How does an antibody grip a surface where acidic and basic side chains sit among hydrophobic ones? That is the problem posed by this site, made of helices and loops, on YhcF, a GntR-family DNA-binding transcriptional regulator from Erysipelotrichales.

Target sequence: MNDFHANTPIYLQVMDDIKMQIMNGTLKPGDKLPSVRELASTLEVNPNTIQRAFVELEREGFMRTERAVGRFVADNQALIDECRDKQIKKIITLFIEQMQQLGISKEEILQYLKEDDYGRINSYSELK

Starting antibody Fv: VH: QVQLVQSGAEVKKPGASVKVSCKASGYTFPTYHMHWVRQAPGQGLEWMGYILAFFNVAKYNEKFRGKATMTSDTSASTAYMELSSLRSDDTAVYYCARDDQDKLYLDYWGQGTTVTVSS VL: DIVMTQSPSTLSASVGDRVTITCKASQDIDNDFAWYQQKPGKAPKLLISDASSLQSGVPSRFSGSGSGTEFTLTISSLQPDDFATYFCQQDKSSPLTFGQGTKLEIK

Every structure here is predicted, and every binding outcome is computed from those structures rather than measured. Antibody residues are marked heavy or light and numbered sequentially along each chain. Each mutant is made from, and compared with, the current lead, initially the starting design.

## Heavy K103G

Is heavy K103G a gain, a loss or neutral for binding? A large predicted loss. This CDR-H3 lysine lies near the like-charged target R37, yet with glycine the complex cannot be placed reliably. The side chain may contribute more than repulsion, or glycine may loosen the loop.

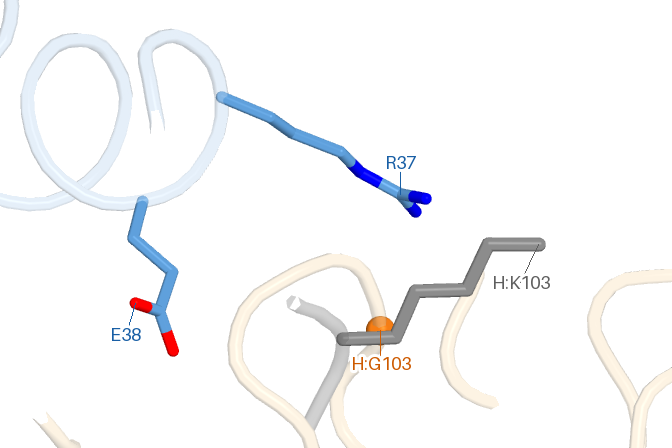
Heavy K103G, with the old side chain gray, the new residue orange, and target R37 and E38 blue. The close-ups each come from a single predicted structure, whose polar contacts are dashed; the text counts only contacts that most of the models share.

## Light D91S

How does light D91S change binding? It boosts predicted binding, and this mutant becomes the current lead. Both residues hydrogen-bond to target R37 through the CDR-L3 backbone, so the contacts do not explain the gain.

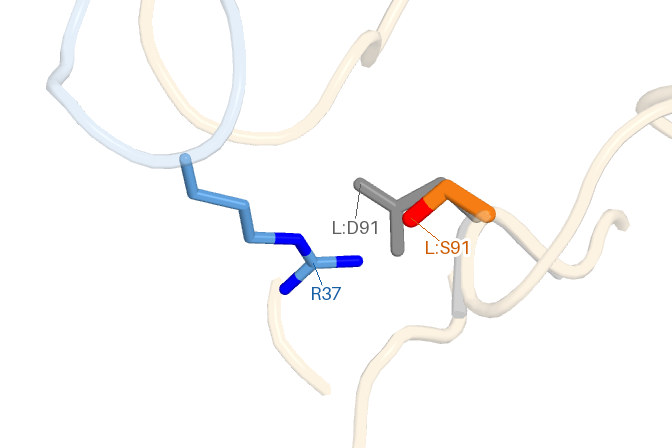
Light D91S beside target R37.

## Heavy F55T

Is the heavy F55T mutant a stronger binder? No, it is predicted to be far weaker. The CDR-H2 phenylalanine rests against target D17, L39 and L43, while threonine yields no dependable binding geometry. A small polar side chain probably cannot cover this largely hydrophobic helical patch.

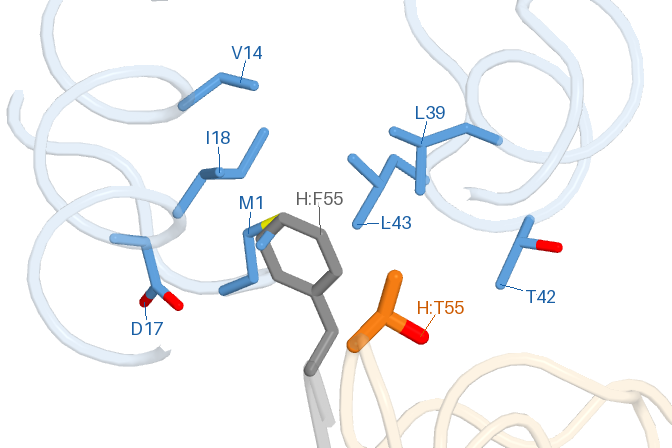
Heavy F55T among target V14, D17, I18, L39 and L43.

## Heavy K103Q

What does heavy K103Q do to binding? It impairs it, by prediction. Glutamine still lies against target R37 and replaces the like-charge pairing with a hydrogen bond, but heavy L52 loses contact with target P34. The apparent local benefit may be outweighed by a poorer fit elsewhere.

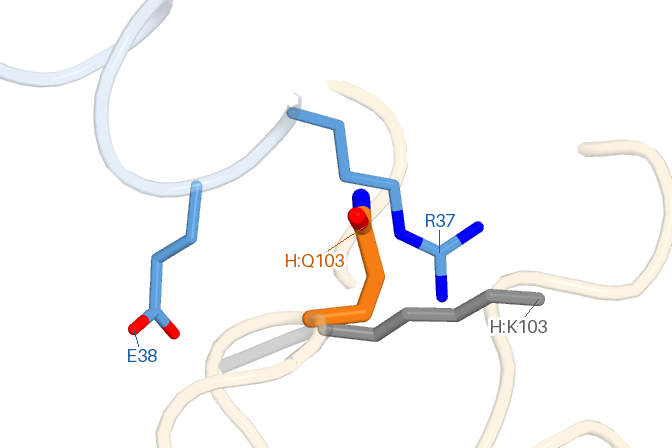
Heavy K103Q near target R37 and E38.

## Heavy Q101I

Does heavy Q101I improve recognition of the target? No, predicted recognition worsens sharply. This CDR-H3 glutamine hydrogen-bonds to the target K32 backbone, nestles against K32 and P34, and pairs backbone to backbone with S35. Isoleucine gives no trustworthy complex, perhaps because its branched, nonpolar side chain can neither bond nor fit there.

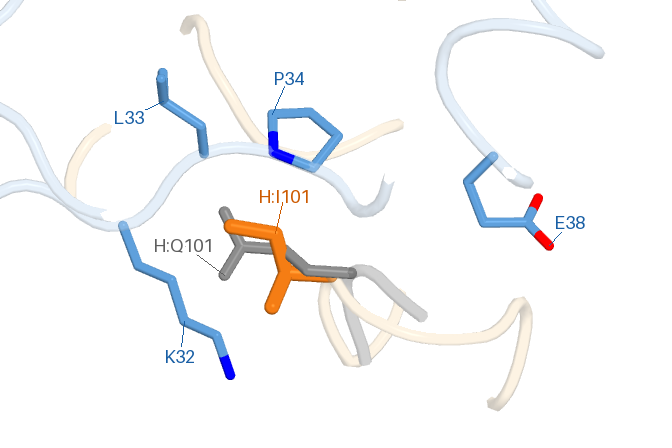
Heavy Q101I with target K32, L33, P34 and E38.

## Heavy F54L

Gain, loss or neutral: which is heavy F54L? A predicted gain, which joins light S91 in the current lead. The CDR-H2 phenylalanine touches target L27, L33 and P34. Leucine keeps only L27 and adds a backbone hydrogen bond to target Q21.

Elsewhere, heavy H33 and D102 lose hydrogen bonds to target E38, while heavy D100 no longer sits near that like charge. The smaller side chain may let the loop settle more comfortably.

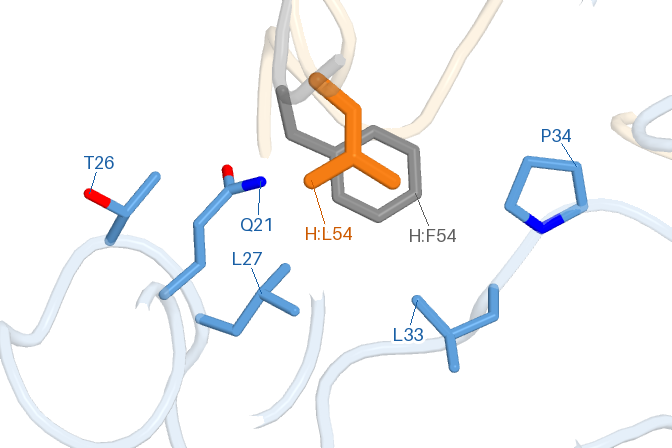
Heavy F54L beside target Q21, L27, L33 and P34.

## Heavy Y50S

How does heavy Y50S affect binding? It leaves predicted binding about as is, and is not kept. The CDR-H2 tyrosine hydrogen-bonds to target T42, whereas serine finds no lasting partner. Heavy H33 and D102 regain their bonds to target E38, possibly compensating, although heavy D100 again approaches that acid.

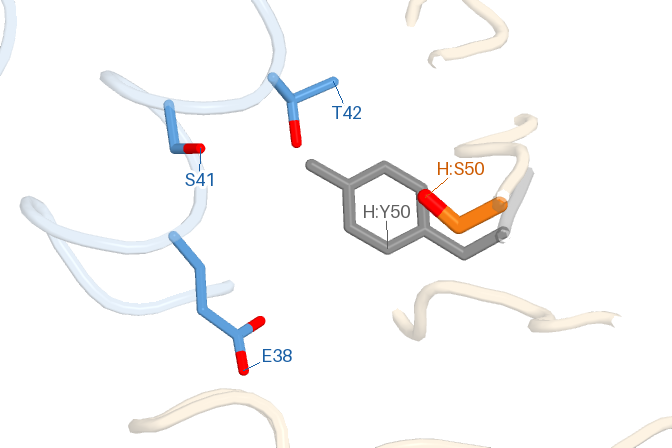
Heavy Y50S near target E38, S41 and T42.

## Heavy Q101L

Does heavy Q101L make a stronger binder? No, a weaker one is predicted. Leucine preserves the packing against target K32 and P34 and the backbone pairing with S35, but drops the hydrogen bond to K32. Heavy L52 also parts from target P34. Packing alone seems insufficient here.

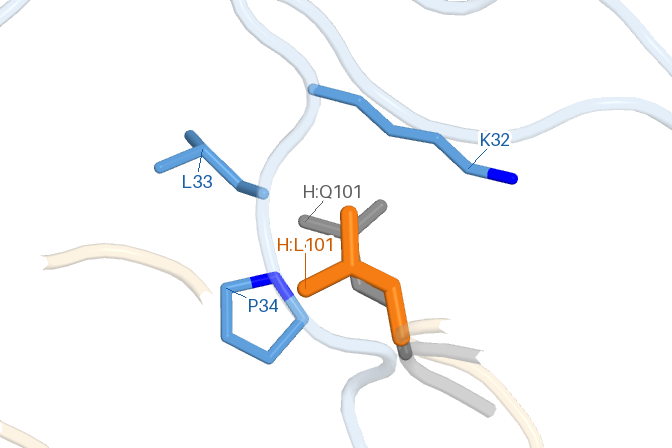
Heavy Q101L against target K32, L33 and P34.

## Light D32E

What is the effect of light D32E? Essentially none on computed binding, so aspartate stays. Either acid forms a salt bridge from CDR-L1 to target R37, suggesting that the pairing tolerates extra length, though heavy Q101 loses contact with target P34.

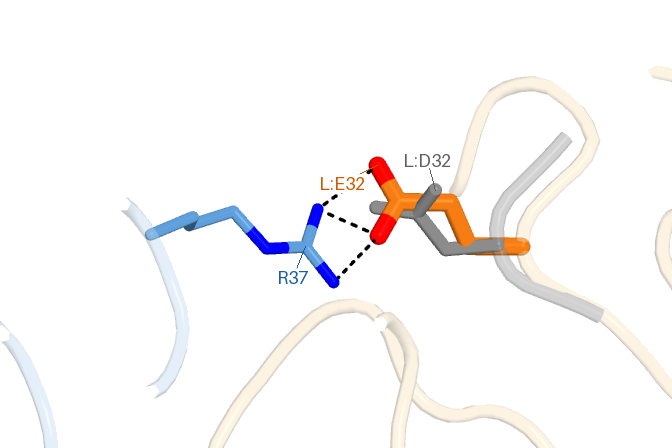
Light D32E beside target R37.

## Heavy Q101G

Does heavy Q101G confer better recognition? No, modelled recognition worsens. Glycine retains the backbone bond with target S35 but gives up the contacts with K32 and P34. New contacts, from heavy H33 to target E38 and heavy L54 to target P34, apparently fall short, and heavy D100 nears the like-charged E38.

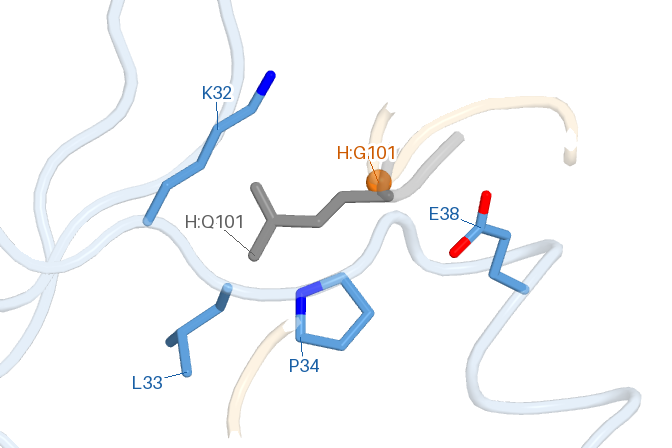
Heavy Q101G with target K32, L33, P34 and E38.

## Heavy L54S

Does heavy L54S count as a gain, a loss or neutral? Neutral in the prediction, so leucine remains. Serine loses the packing against target L27 but keeps the backbone bond to Q21, which may matter more than bulk.

Other shifts complicate that reading. Heavy H33 gains contacts with target P34 and E38, heavy F55 gains a backbone bond with target M1, and heavy K59 loses a bond to target S41.

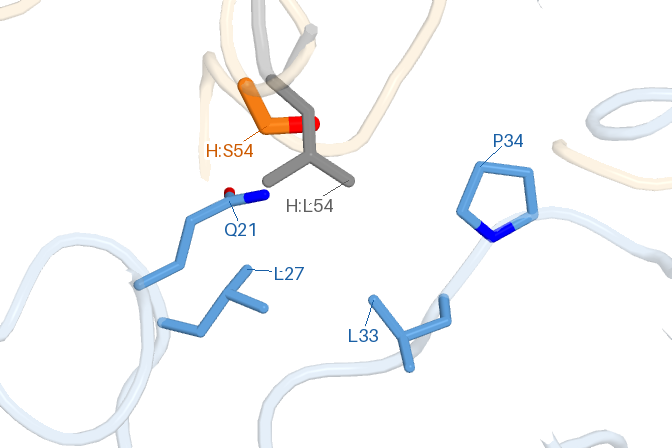
Heavy L54S near target Q21, L27, L33 and P34.

## Heavy K59L

How does heavy K59L alter binding? It erodes predicted binding. The CDR-H2 lysine hydrogen-bonds to the backbone and side chain of target S41, whereas leucine only grazes S41, T42 and E44. This polar patch probably needs a donor, since the bonds that heavy H33 and D102 regain with target E38 do not rescue the mutant.

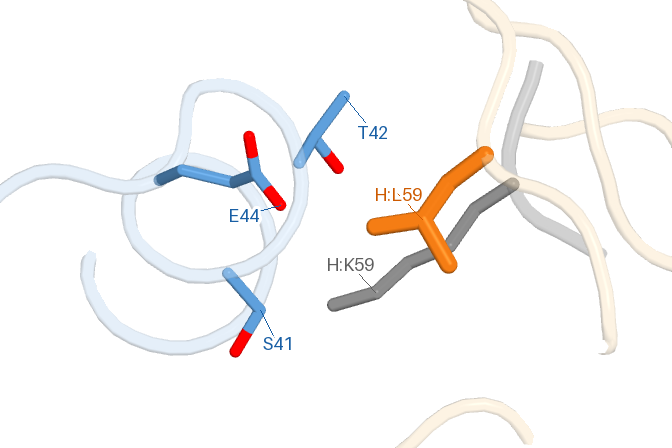
Heavy K59L beside target S41, T42 and E44.

## Heavy V57A

Is the heavy V57A mutant a tighter binder? No, it is expected to bind about as well, and valine stays. The CDR-H2 valine leans on target N2 and T42, which alanine scarcely reaches, and heavy Q101 loses its contact with target P34. Valine's packing appears to add little.

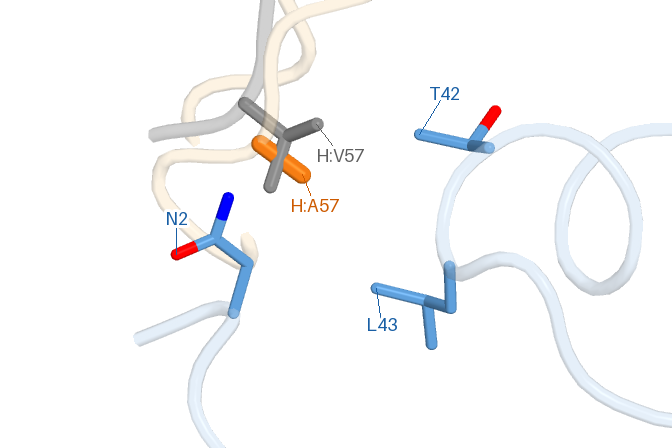
Heavy V57A near target N2, T42 and L43.

## Heavy Q101N

What does heavy Q101N mean for binding? It impairs computed binding. Asparagine hydrogen-bonds to the backbone of target K32 and L33 and keeps the P34 and S35 contacts, but no longer packs against K32. Together with the other substitutions here, this suggests that both glutamine's amide and its reach matter.

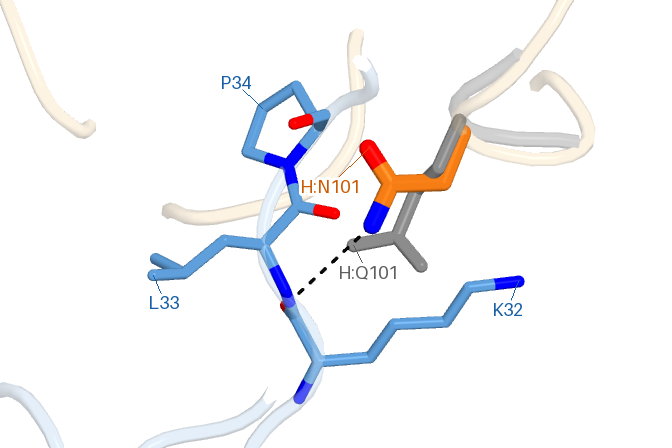
Heavy Q101N against target K32, L33 and P34.

## Heavy L104F

Does heavy L104F improve recognition? Yes, predicted recognition improves, and the substitution is kept. The CDR-H3 leucine contacts only target E38, while phenylalanine spans E38 and S41 and adds a backbone hydrogen bond to E38.

Heavy H33 also bonds to target E38, and heavy K59 trades its bond to the target S41 side chain for packing and a salt bridge with E44. The broader ring probably seats the antibody better against this helix.

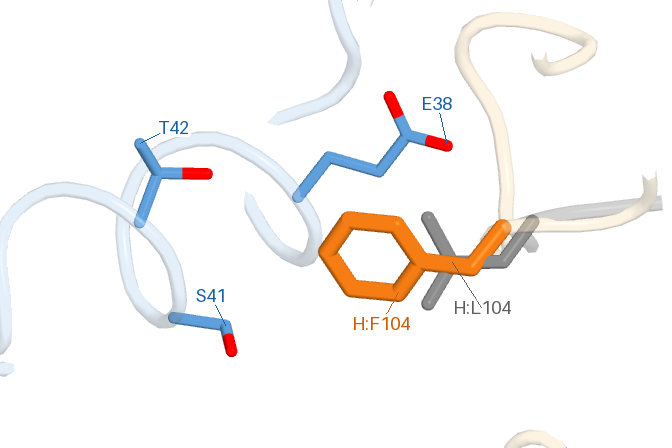
Heavy L104F beside target E38, S41 and T42.

## What the predictions favor

The best design combines light D91S, heavy F54L and heavy L104F. It is predicted to bind far better than the start, with a confidently modelled interface.

Its sequence: VH: QVQLVQSGAEVKKPGASVKVSCKASGYTFPTYHMHWVRQAPGQGLEWMGYILALFNVAKYNEKFRGKATMTSDTSASTAYMELSSLRSDDTAVYYCARDDQDKFYLDYWGQGTTVTVSS VL: DIVMTQSPSTLSASVGDRVTITCKASQDIDNDFAWYQQKPGKAPKLLISDASSLQSGVPSRFSGSGSGTEFTLTISSLQPDDFATYFCQQSKSSPLTFGQGTKLEIK

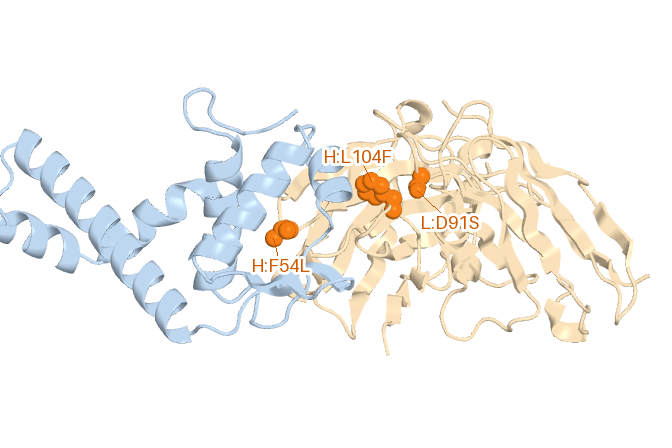
The whole complex, with the target pale blue, the antibody pale orange and the substituted side chains as orange spheres.

The predictions favor aromatic rings at heavy 55, on the hydrophobic patch around target L39 and L43, and at heavy 104, against target E38 and S41. They favor glutamine at heavy 101 to grip the target loop from K32 to S35. Lysine is preferred at heavy 59, by target S41 and E44, and at heavy 103, despite nearby target R37. Facing that arginine, either acid serves at light 32, and serine is preferred to aspartate at light 91.

Heavy 54 does better with leucine or serine than with phenylalanine, and heavy 50 and 57 each tolerate a smaller residue. The models argue against shrinking heavy F55 to threonine, replacing heavy Q101, making heavy K59 hydrophobic, or removing heavy K103 merely because it sits beside a like charge.